# Side-chain substitutions in a minibinder for a cupredoxin domain-containing protein

Target sequence: MTSEGDLGEAKLEEIHKDSYALEAATDFLRSEGSTDAALVDSLDEAVQALHYASENVEAEQTKEWFGKLGPILEQVYASKQASAPLEKKDFYEIAIKDHAFSPAEIRVPAGEKVKLKVHNQDATPEEFESHDLNREKVIAGGQIATIFVGPLEPGKYHYFGEFNMDSAQGYIIAE

Starting binder sequence: SESESDDAAAILMLRFMFRFMQNGDPTPEERDEALREFRELASGPASRKGERILRSFLDRRMRRAAQ

Structure prediction before any mutation:
């Protein structure tokens, strides 16, 4: 839909339905907290105005606010410090140190087989055990174990170390 | 900050939504590409919610285009 096209009732209803998705995305952006609140407020105003105008079949107002939305989004895009995209990895590292897994949560792609390298940096034995993943491996002090998991459905998968259950806890999040 | 990847994913979601609002309904290939790019950026705890929002938008517009 271009800013030059006629906005008939069918197009206005399409924009009205789109406005709900834009609102949800704006709320998602606000909830993350790192984007300038004044810019998020400007975006929210434009999205709300677009919602109201399209819902009430106000063609000229809908066209006006759709035209304003683009520049506001460009300001939002430009205000964001660069974030590195997630890198695809050949393997994921987990350390055991001071009887704890580090990091305690890792994120892996759902639907793909994943290689874990678990390095026990303690001098004493520890275990990577998971009922959710159906895996159990004792790892001697100082050793590295390779553990394959997946393909996993999206979800959260618990693992723990039986020798130090109070501290050795962790999760794999497939997403 | 610690939520910067989720912000980038939210911004990407808005960019895709606005692009399709301007340029017409997505093809199946365009939907799959948009979802793949979102998943590559989304690493925070709310990434599943964000994907659901984006997928719902894309699927709705694809169903309309198929009529």
């Amino acid at each position: 839909m271009t800013s030059e096209g006629d906005l008939g009732e069918a197009k206005l209803e399409e924009i009205h339905k789109d406005s709900y998705a834009l609102e949800a995305a704006t709320d998602f952006l606000r909830s993350e907290g790192s984007t300038d609140a004044a810019l998020v407020d400007s975006l929210d105003e434009a999205v709300q105005a677009l919602h109201y105008a399209s819902e009430n079949v106000e063609a000229e107002q809908t066209k006006e606010w759709f035209g304003k939305l683009g520049p506001i989004l460009e300001q939002v895009y430009a205000s964001k410090q660069a974030s590195a995209p997630l890198e695809k990895k050949d393997f994921y590292e987990i350390a055991i140190k001071d009887h704890a897994f580090s990091p305690a949560e890792i994120r892996v792609p759902a639907g793909e087989k994943v290689k874990l390298k678990v390095h026990n940096q303690d001098a004493t034995p520890e275990e990577f055990e998971s009922h959710d993943l159906n895996r159990e491996k004792v790892i001697a002090g100082g050793q590295i174990a390779t553990i394959f998991v997946g393909p996993l459905e999206p979800g959260k998968y618990h693992y723990f170390g039986e020798f130090n259950m109070d501290s050795a806890q962790g999760y794999i999040i497939a997403e | 900050s610690e939520s910067e990847s989720d912000d980038a994913a939210a911004i990407l979601m808005l960019r895709f939504m606005f692009r399709f609002m301007q340029n017409g309904d997505p093809t199946p290939e365009e939907r799959d590409e948009a979802l793949r790019e979102f998943r590559e950026l989304a690493s925070g705890p709310a990434s599943r919610k964000g994907e659901r929002i984006l997928r719902s938008f894309l699927d709705r517009r694809m169903r309309r285009a198929a009529q």

The target is a cupredoxin domain-containing protein from an Alphaproteobacteria bacterium. The site is mostly helical, with a hydrophobic surface that includes Leu22, Ala25, Phe28, Leu29, Phe66 and Leu73. Around it lie the charged Glu14, Asp18, Glu32 and Lys80, and a loop carrying Ser34 and Thr35. The 67-residue binder meets this site mainly through its first and third helices.

All structures and binding effects here are computed, not measured. Each mutant is compared with the parent sequence, the best binder up to that point.

## Aspartate 7 to serine

What happens when binder Asp7 shrinks to a neutral serine? The aspartate forms a salt bridge with target Lys80 and hydrogen bonds to Ser34 and Thr35, but sits near the like-charged Glu32.

Result: The predicted effect is about neutral, and the parent stays. Ser7 keeps only the bond to target Ser34. Relief from repulsion may offset the lost contacts.

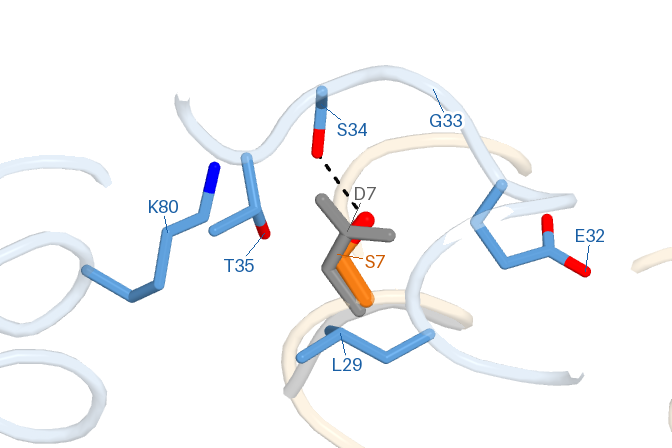
Aspartate 7 to serine near target Glu32, Ser34, Thr35 and Lys80, with the old side chain gray, the new one orange and target residues blue. Dashes in these pictures mark polar contacts in a single prediction; the text goes by what most predictions agree on, which may be fewer bonds.

## Methionine 21 to tryptophan

How does tryptophan fare in place of binder Met21, which rests against target Asp18, Leu22 and Phe66?

Result: This mutant is expected to be a much weaker binder and is dropped. No reliable bound arrangement emerges, so its contacts are unknown. A broad, rigid ring may not fit where flexible methionine does.

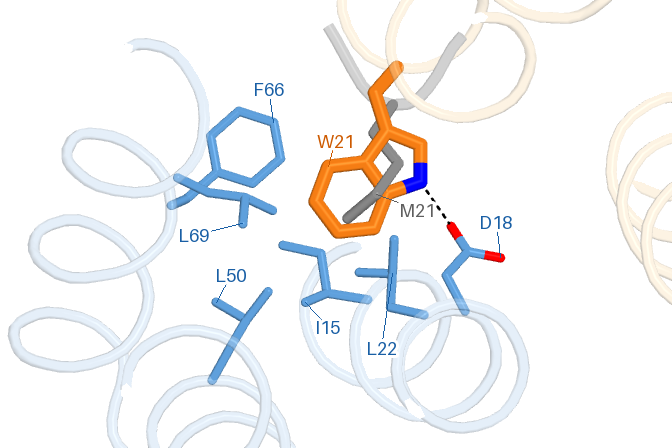
Methionine 21 to tryptophan, with target Asp18, Leu22 and Phe66.

## Glutamate 4 to aspartate and arginine 60 to lysine

What do two charge-preserving substitutions do? Binder Glu4 only grazes target Lys80, while Arg60 lies against target Lys17 and forms a salt bridge with Asp18.

Result: The pair is computed to be unfavorable and is set aside. Asp4 remains marginal, and Lys60 has no lasting contact. The lost salt bridge is a plausible cause, though neither substitution is tested alone.

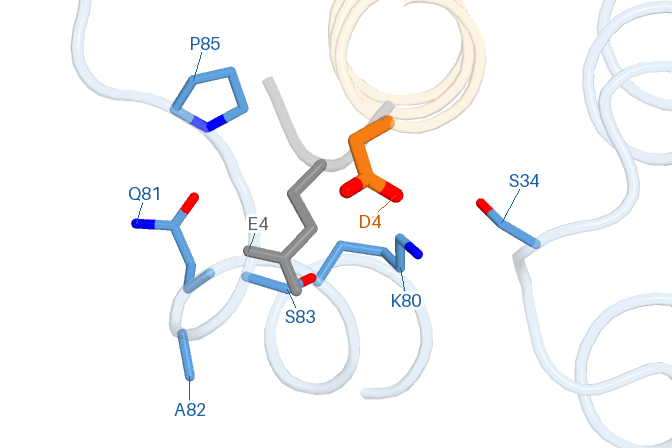
Glutamate 4 to aspartate, with target Ser34, Lys80 and Ser83.

## Methionine 21 to serine and arginine 64 to alanine

What follows from shortening both Met21 and Arg64? The methionine touches target Asp18, Leu22 and Phe66, and the arginine pairs with target Glu14.

Result: The mutant is far inferior by the score and is discarded. Its placement on the target is too uncertain to interpret. Losing hydrophobic bulk, a salt bridge or both could be responsible.

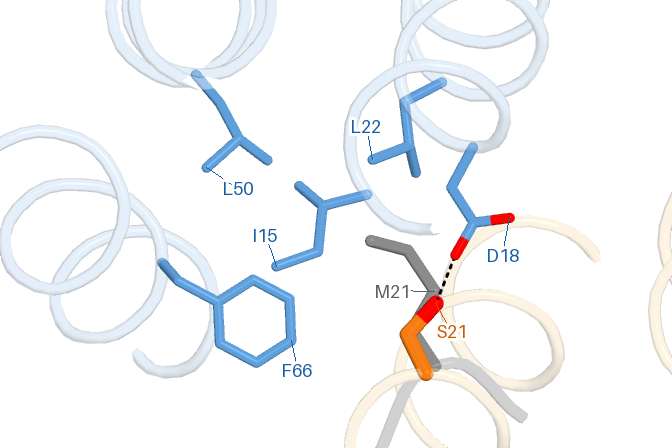
Methionine 21 to serine, with target Asp18, Leu22 and Phe66.

## Glutamate 40 to arginine

Does reversing a charge on the binder's second helix matter? Glu40 has no consistent contact with the target.

Result: Predicted binding is essentially unchanged, so the parent stands. Arg40 makes no consistent contact either, which probably explains the indifference.

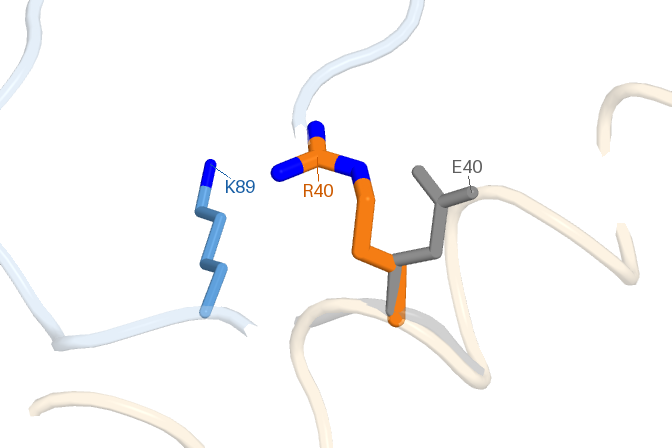
Glutamate 40 to arginine near target Lys89, with the old binder overlaid on the new pose.

## Arginine 15 to glutamine

What if binder Arg15, which leans on target Tyr77, becomes an uncharged glutamine?

Result: The two sequences are about level by the score, and Arg15 stays. Gln15 also reaches target Tyr77, suggesting that this contact does not require a positive charge.

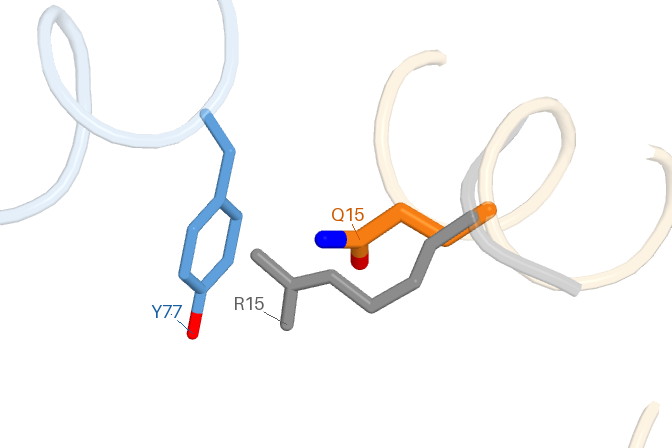
Arginine 15 to glutamine, with target Tyr77.

## Aspartate 6 to asparagine

What is the effect of turning binder Asp6 into its amide? The aspartate sits against target Glu32, bringing negative charges close together.

Result: This mutant is expected to be a stronger binder and becomes the parent sequence. Asn6 still touches target Glu32, and binder Asp7 gains a hydrogen bond to the backbone of target Ser34. The likely benefit is that asparagine keeps the shape while removing the repulsion.

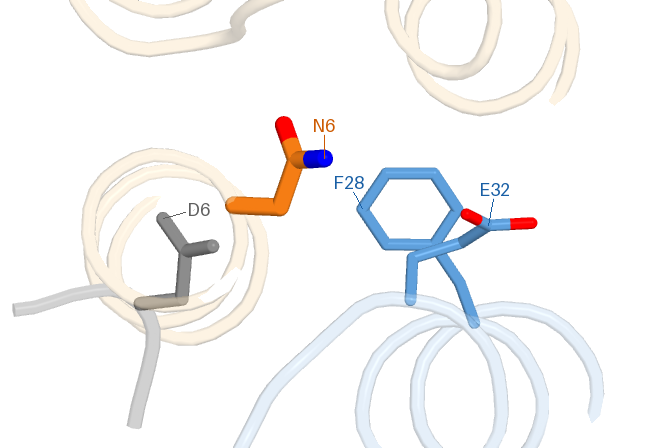
Aspartate 6 to asparagine, with target Phe28 and Glu32.

## Isoleucine 11 to valine and glycine 50 to leucine

How does trimming one position while enlarging another play out? Binder Ile11 contacts target Val76, Tyr77 and Lys80, and Gly50 just brushes target Phe28.

Result: The computed effect is close to nil, and neither substitution is kept. Val11 retains the same partners, Leu50 reaches target Ala24, Ala25 and Phe28, and the binder shifts. The added packing may be offset by that movement or by the smaller valine.

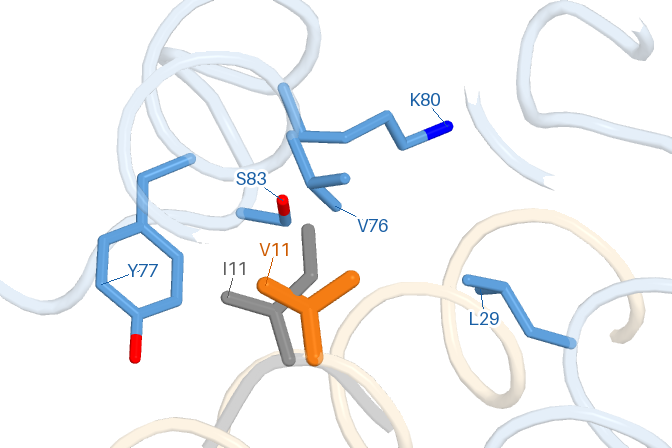
Isoleucine 11 to valine, with target Leu29, Val76, Tyr77 and Lys80.

## Glutamate 2 to aspartate and leucine 14 to isoleucine

What comes of a shorter acid and a differently branched hydrophobic residue? Binder Glu2 has no regular partner, while Leu14 nestles against target Ala25 and Leu73.

Result: Predicted binding hardly moves, and the parent is retained. Asp2 skims target Glu32, and Ile14 keeps the leucine's partners. This part of the site seems to accept either branching pattern.

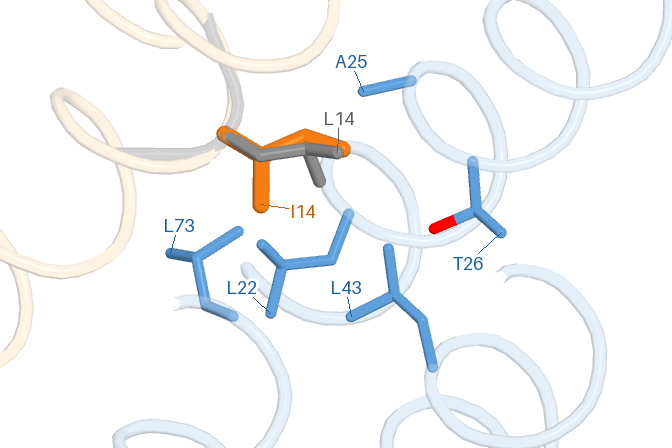
Leucine 14 to isoleucine, with target Ala25 and Leu73 and the old binder overlaid on the new pose.

## Asparagine 6 to phenylalanine and aspartate 7 to leucine

How do hydrophobic side chains fare at these neighboring positions? Binder Asn6 touches target Glu32, while Asp7 hydrogen bonds to Ser34 and Thr35 and pairs with Lys80.

Result: The predicted effect is strongly negative, and the pair is dropped. Phe6 contacts target Phe28 and Glu32, while Leu7 touches only Glu32, losing the loop bonds and salt bridge. Nonpolar groups probably suit this polar edge poorly, though the cost cannot be divided between them.

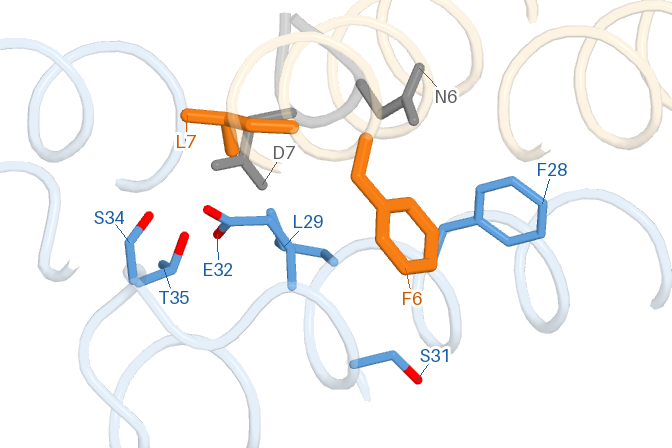
Asparagine 6 to phenylalanine and aspartate 7 to leucine, with target Phe28, Glu32, Ser34 and Thr35 and the old binder overlaid on the new pose.

## Aspartate 7 to serine and glutamate 37 to methionine

What does serine 7 do alongside methionine 37, now that the parent carries Asn6? Binder Asp7 engages target Ser34, Thr35 and Lys80, while Glu37 has no stable contact.

Result: The combination is computed to be favorable and becomes the new parent sequence. Ser7 hydrogen bonds to target Ser34, binder Asn6 gains a hydrogen bond to Glu32, and Ile11 reaches Leu29. Met37 has no stable contact either.

Serine 7 alone made little difference in the starting binder, so the gain could depend on Asn6, on Met37 or on both. Shedding negative charge may help against this acid-rich target.

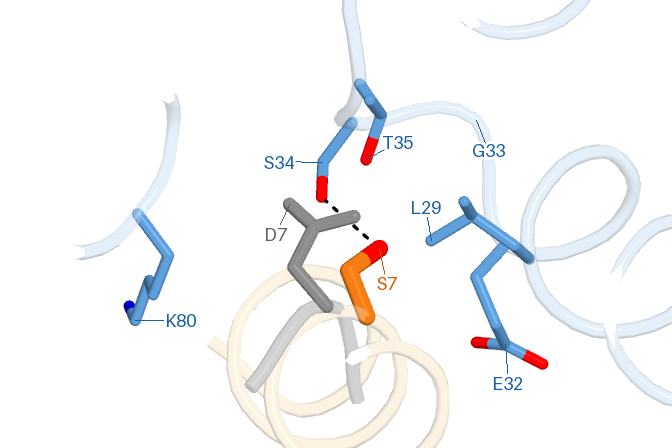
Aspartate 7 to serine, with target Glu32, Ser34, Thr35 and Lys80.

## Glutamine 22 to arginine and isoleucine 53 to glutamate

What happens when two uncharged contacts become charged? Binder Gln22 lies against target Phe66, and Ile53 covers target Ala24.

Result: The mutant is expected to be a far weaker binder and is not kept. Arg22 still meets target Phe66, but Glu53 makes no dependable contact. The binder shifts, and its Met13 loses touch with target Ala25 and Phe28. A carboxylate is probably a poor cover for alanine's methyl group, although this pair alone cannot establish the cause.

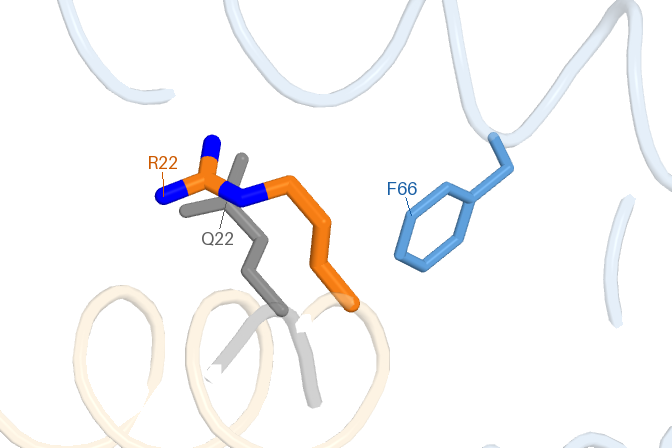
Glutamine 22 to arginine, with target Phe66.

## Glutamine 22 to tyrosine and arginine 61 to phenylalanine

How does the interface respond to two aromatic rings? Binder Gln22 touches target Phe66, and Arg61 forms salt bridges with target Glu14 and Asp18.

Result: This pair is computed to be highly unfavorable, leaving the parent in place. Tyr22 stays against target Phe66, but Phe61 only grazes Asp18, and binder Arg60 loses its own bridge to Glu14. Disrupted charge pairing is the likeliest explanation, though tyrosine may contribute.

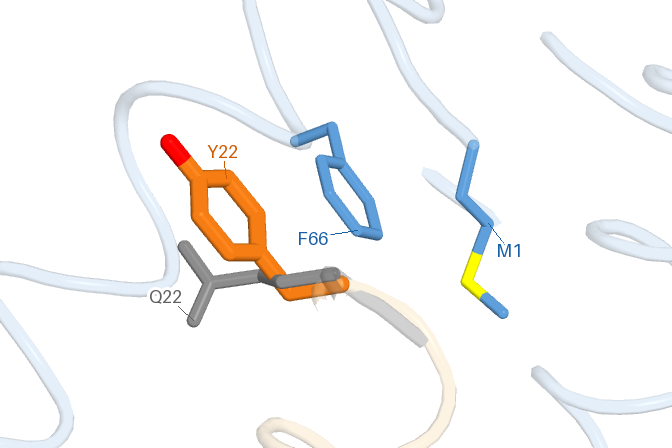
Glutamine 22 to tyrosine, with target Met1 and Phe66 and the old binder overlaid on the new pose.

## Glutamine 22 to asparagine

What if binder Gln22, beside target Phe66, is shortened by one carbon?

Result: The predicted effect is negligible, and glutamine stays. Asn22 still reaches target Phe66, so the extra length appears unnecessary.

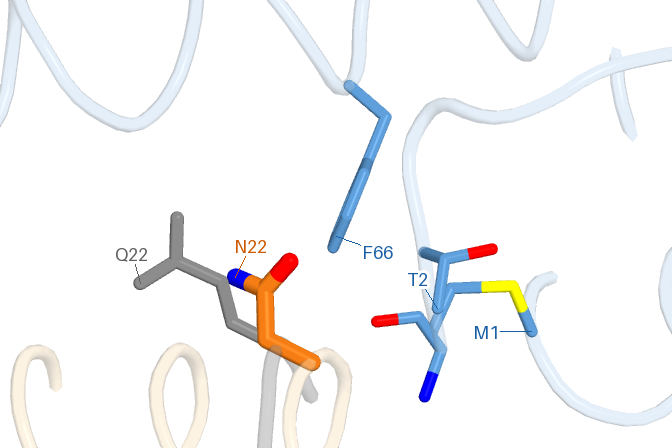
Glutamine 22 to asparagine, with target Met1, Thr2 and Phe66.

## Glutamine 22 to arginine

What does arginine do by itself in place of binder Gln22, against target Phe66?

Result: The mutant roughly ties with the parent by the score and is not adopted. Arg22 keeps the contact with target Phe66. This points to glutamate 53 as the main source of the large predicted loss when the two were combined.

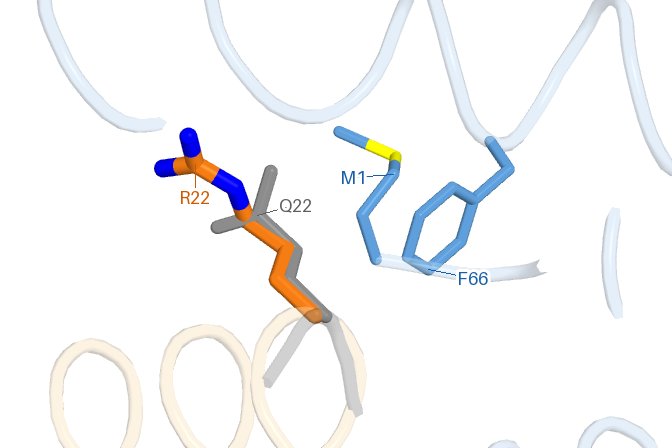
Glutamine 22 to arginine, with target Met1 and Phe66 and the old binder overlaid on the new pose.

## Leucine 14 to methionine

How does an unbranched side chain fare in place of binder Leu14, which meets target Ala25 and Leu73?

Result: The mutant is expected to bind about as well as the parent, which stays. Met14 keeps those partners and also reaches target Thr26 and Leu43. The contacts do not explain why this wider reach brings no predicted gain.

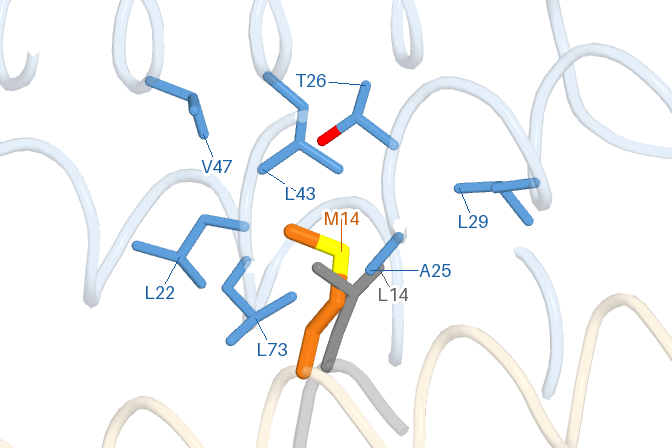
Leucine 14 to methionine, with target Ala25, Thr26, Leu43 and Leu73.

## Arginine 64 to tyrosine

What happens when tyrosine replaces binder Arg64, which lies along target Glu14 and forms a salt bridge with it?

Result: The substitution is computed to be roughly neutral and is not carried forward. Tyr64 rests on target Glu14 without the salt bridge. Binder Arg60 and Arg61 may already supply enough positive charge here.

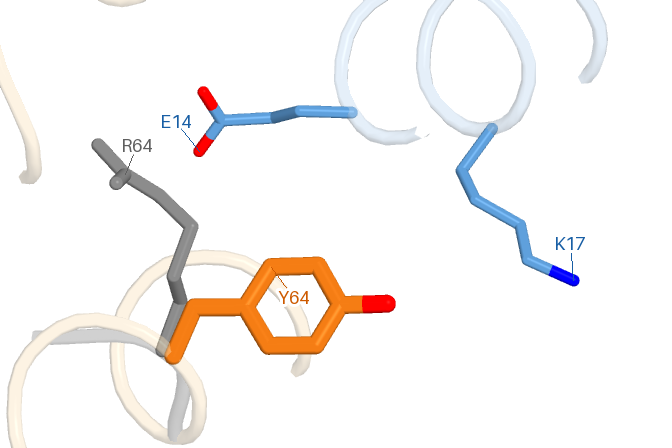
Arginine 64 to tyrosine, with target Glu14 and Lys17 and the old binder overlaid on the new pose.

## The final design and what this target wants

Final binder sequence: SESESNSAAAILMLRFMFRFMQNGDPTPEERDEALRMFRELASGPASRKGERILRSFLDRRMRRAAQ

The best design carries aspartate 6 to asparagine, aspartate 7 to serine and glutamate 37 to methionine. It is far superior to the starting binder by the score, and its interface is predicted with confidence.

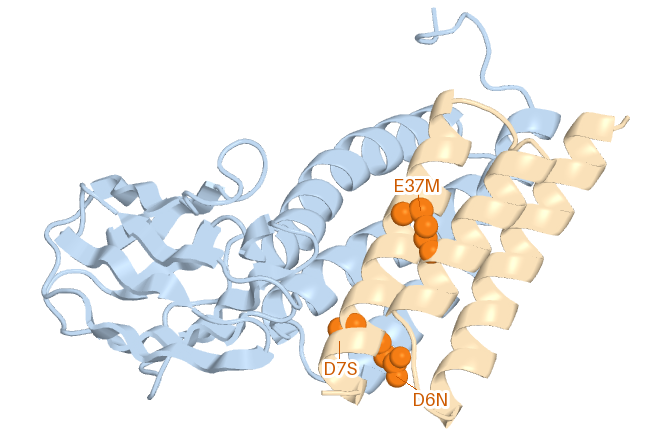
The whole final complex, with the target pale blue, the binder pale orange and the side chains that differ from the start as orange spheres.

The predictions favor a hydrophobic face on the binder's first helix. Ala10, Ile11, Met13, Leu14, Met17, Phe18 and Met21 cover the target from Phe28 and Leu29 across to Phe66 and Leu73, though several of these binder positions are untested. Position 14 accepts leucine, isoleucine or methionine. Position 21 does best with methionine among the residues tried, and position 53 appears to need a nonpolar side chain over target Ala24.

At the edges, the predictions favor neutral polar residues at binder positions 6 and 7, beside target Glu32 and Ser34. They also support keeping Arg60 and Arg61 opposite target Glu14 and Asp18, although the evidence comes from paired substitutions. Binder positions 15, 22, 40 and 64 tolerate some change.

The choices to avoid, by these predictions, are aspartate at binder position 6, large hydrophobic residues at both 6 and 7, tryptophan at 21 and, most likely, glutamate at 53.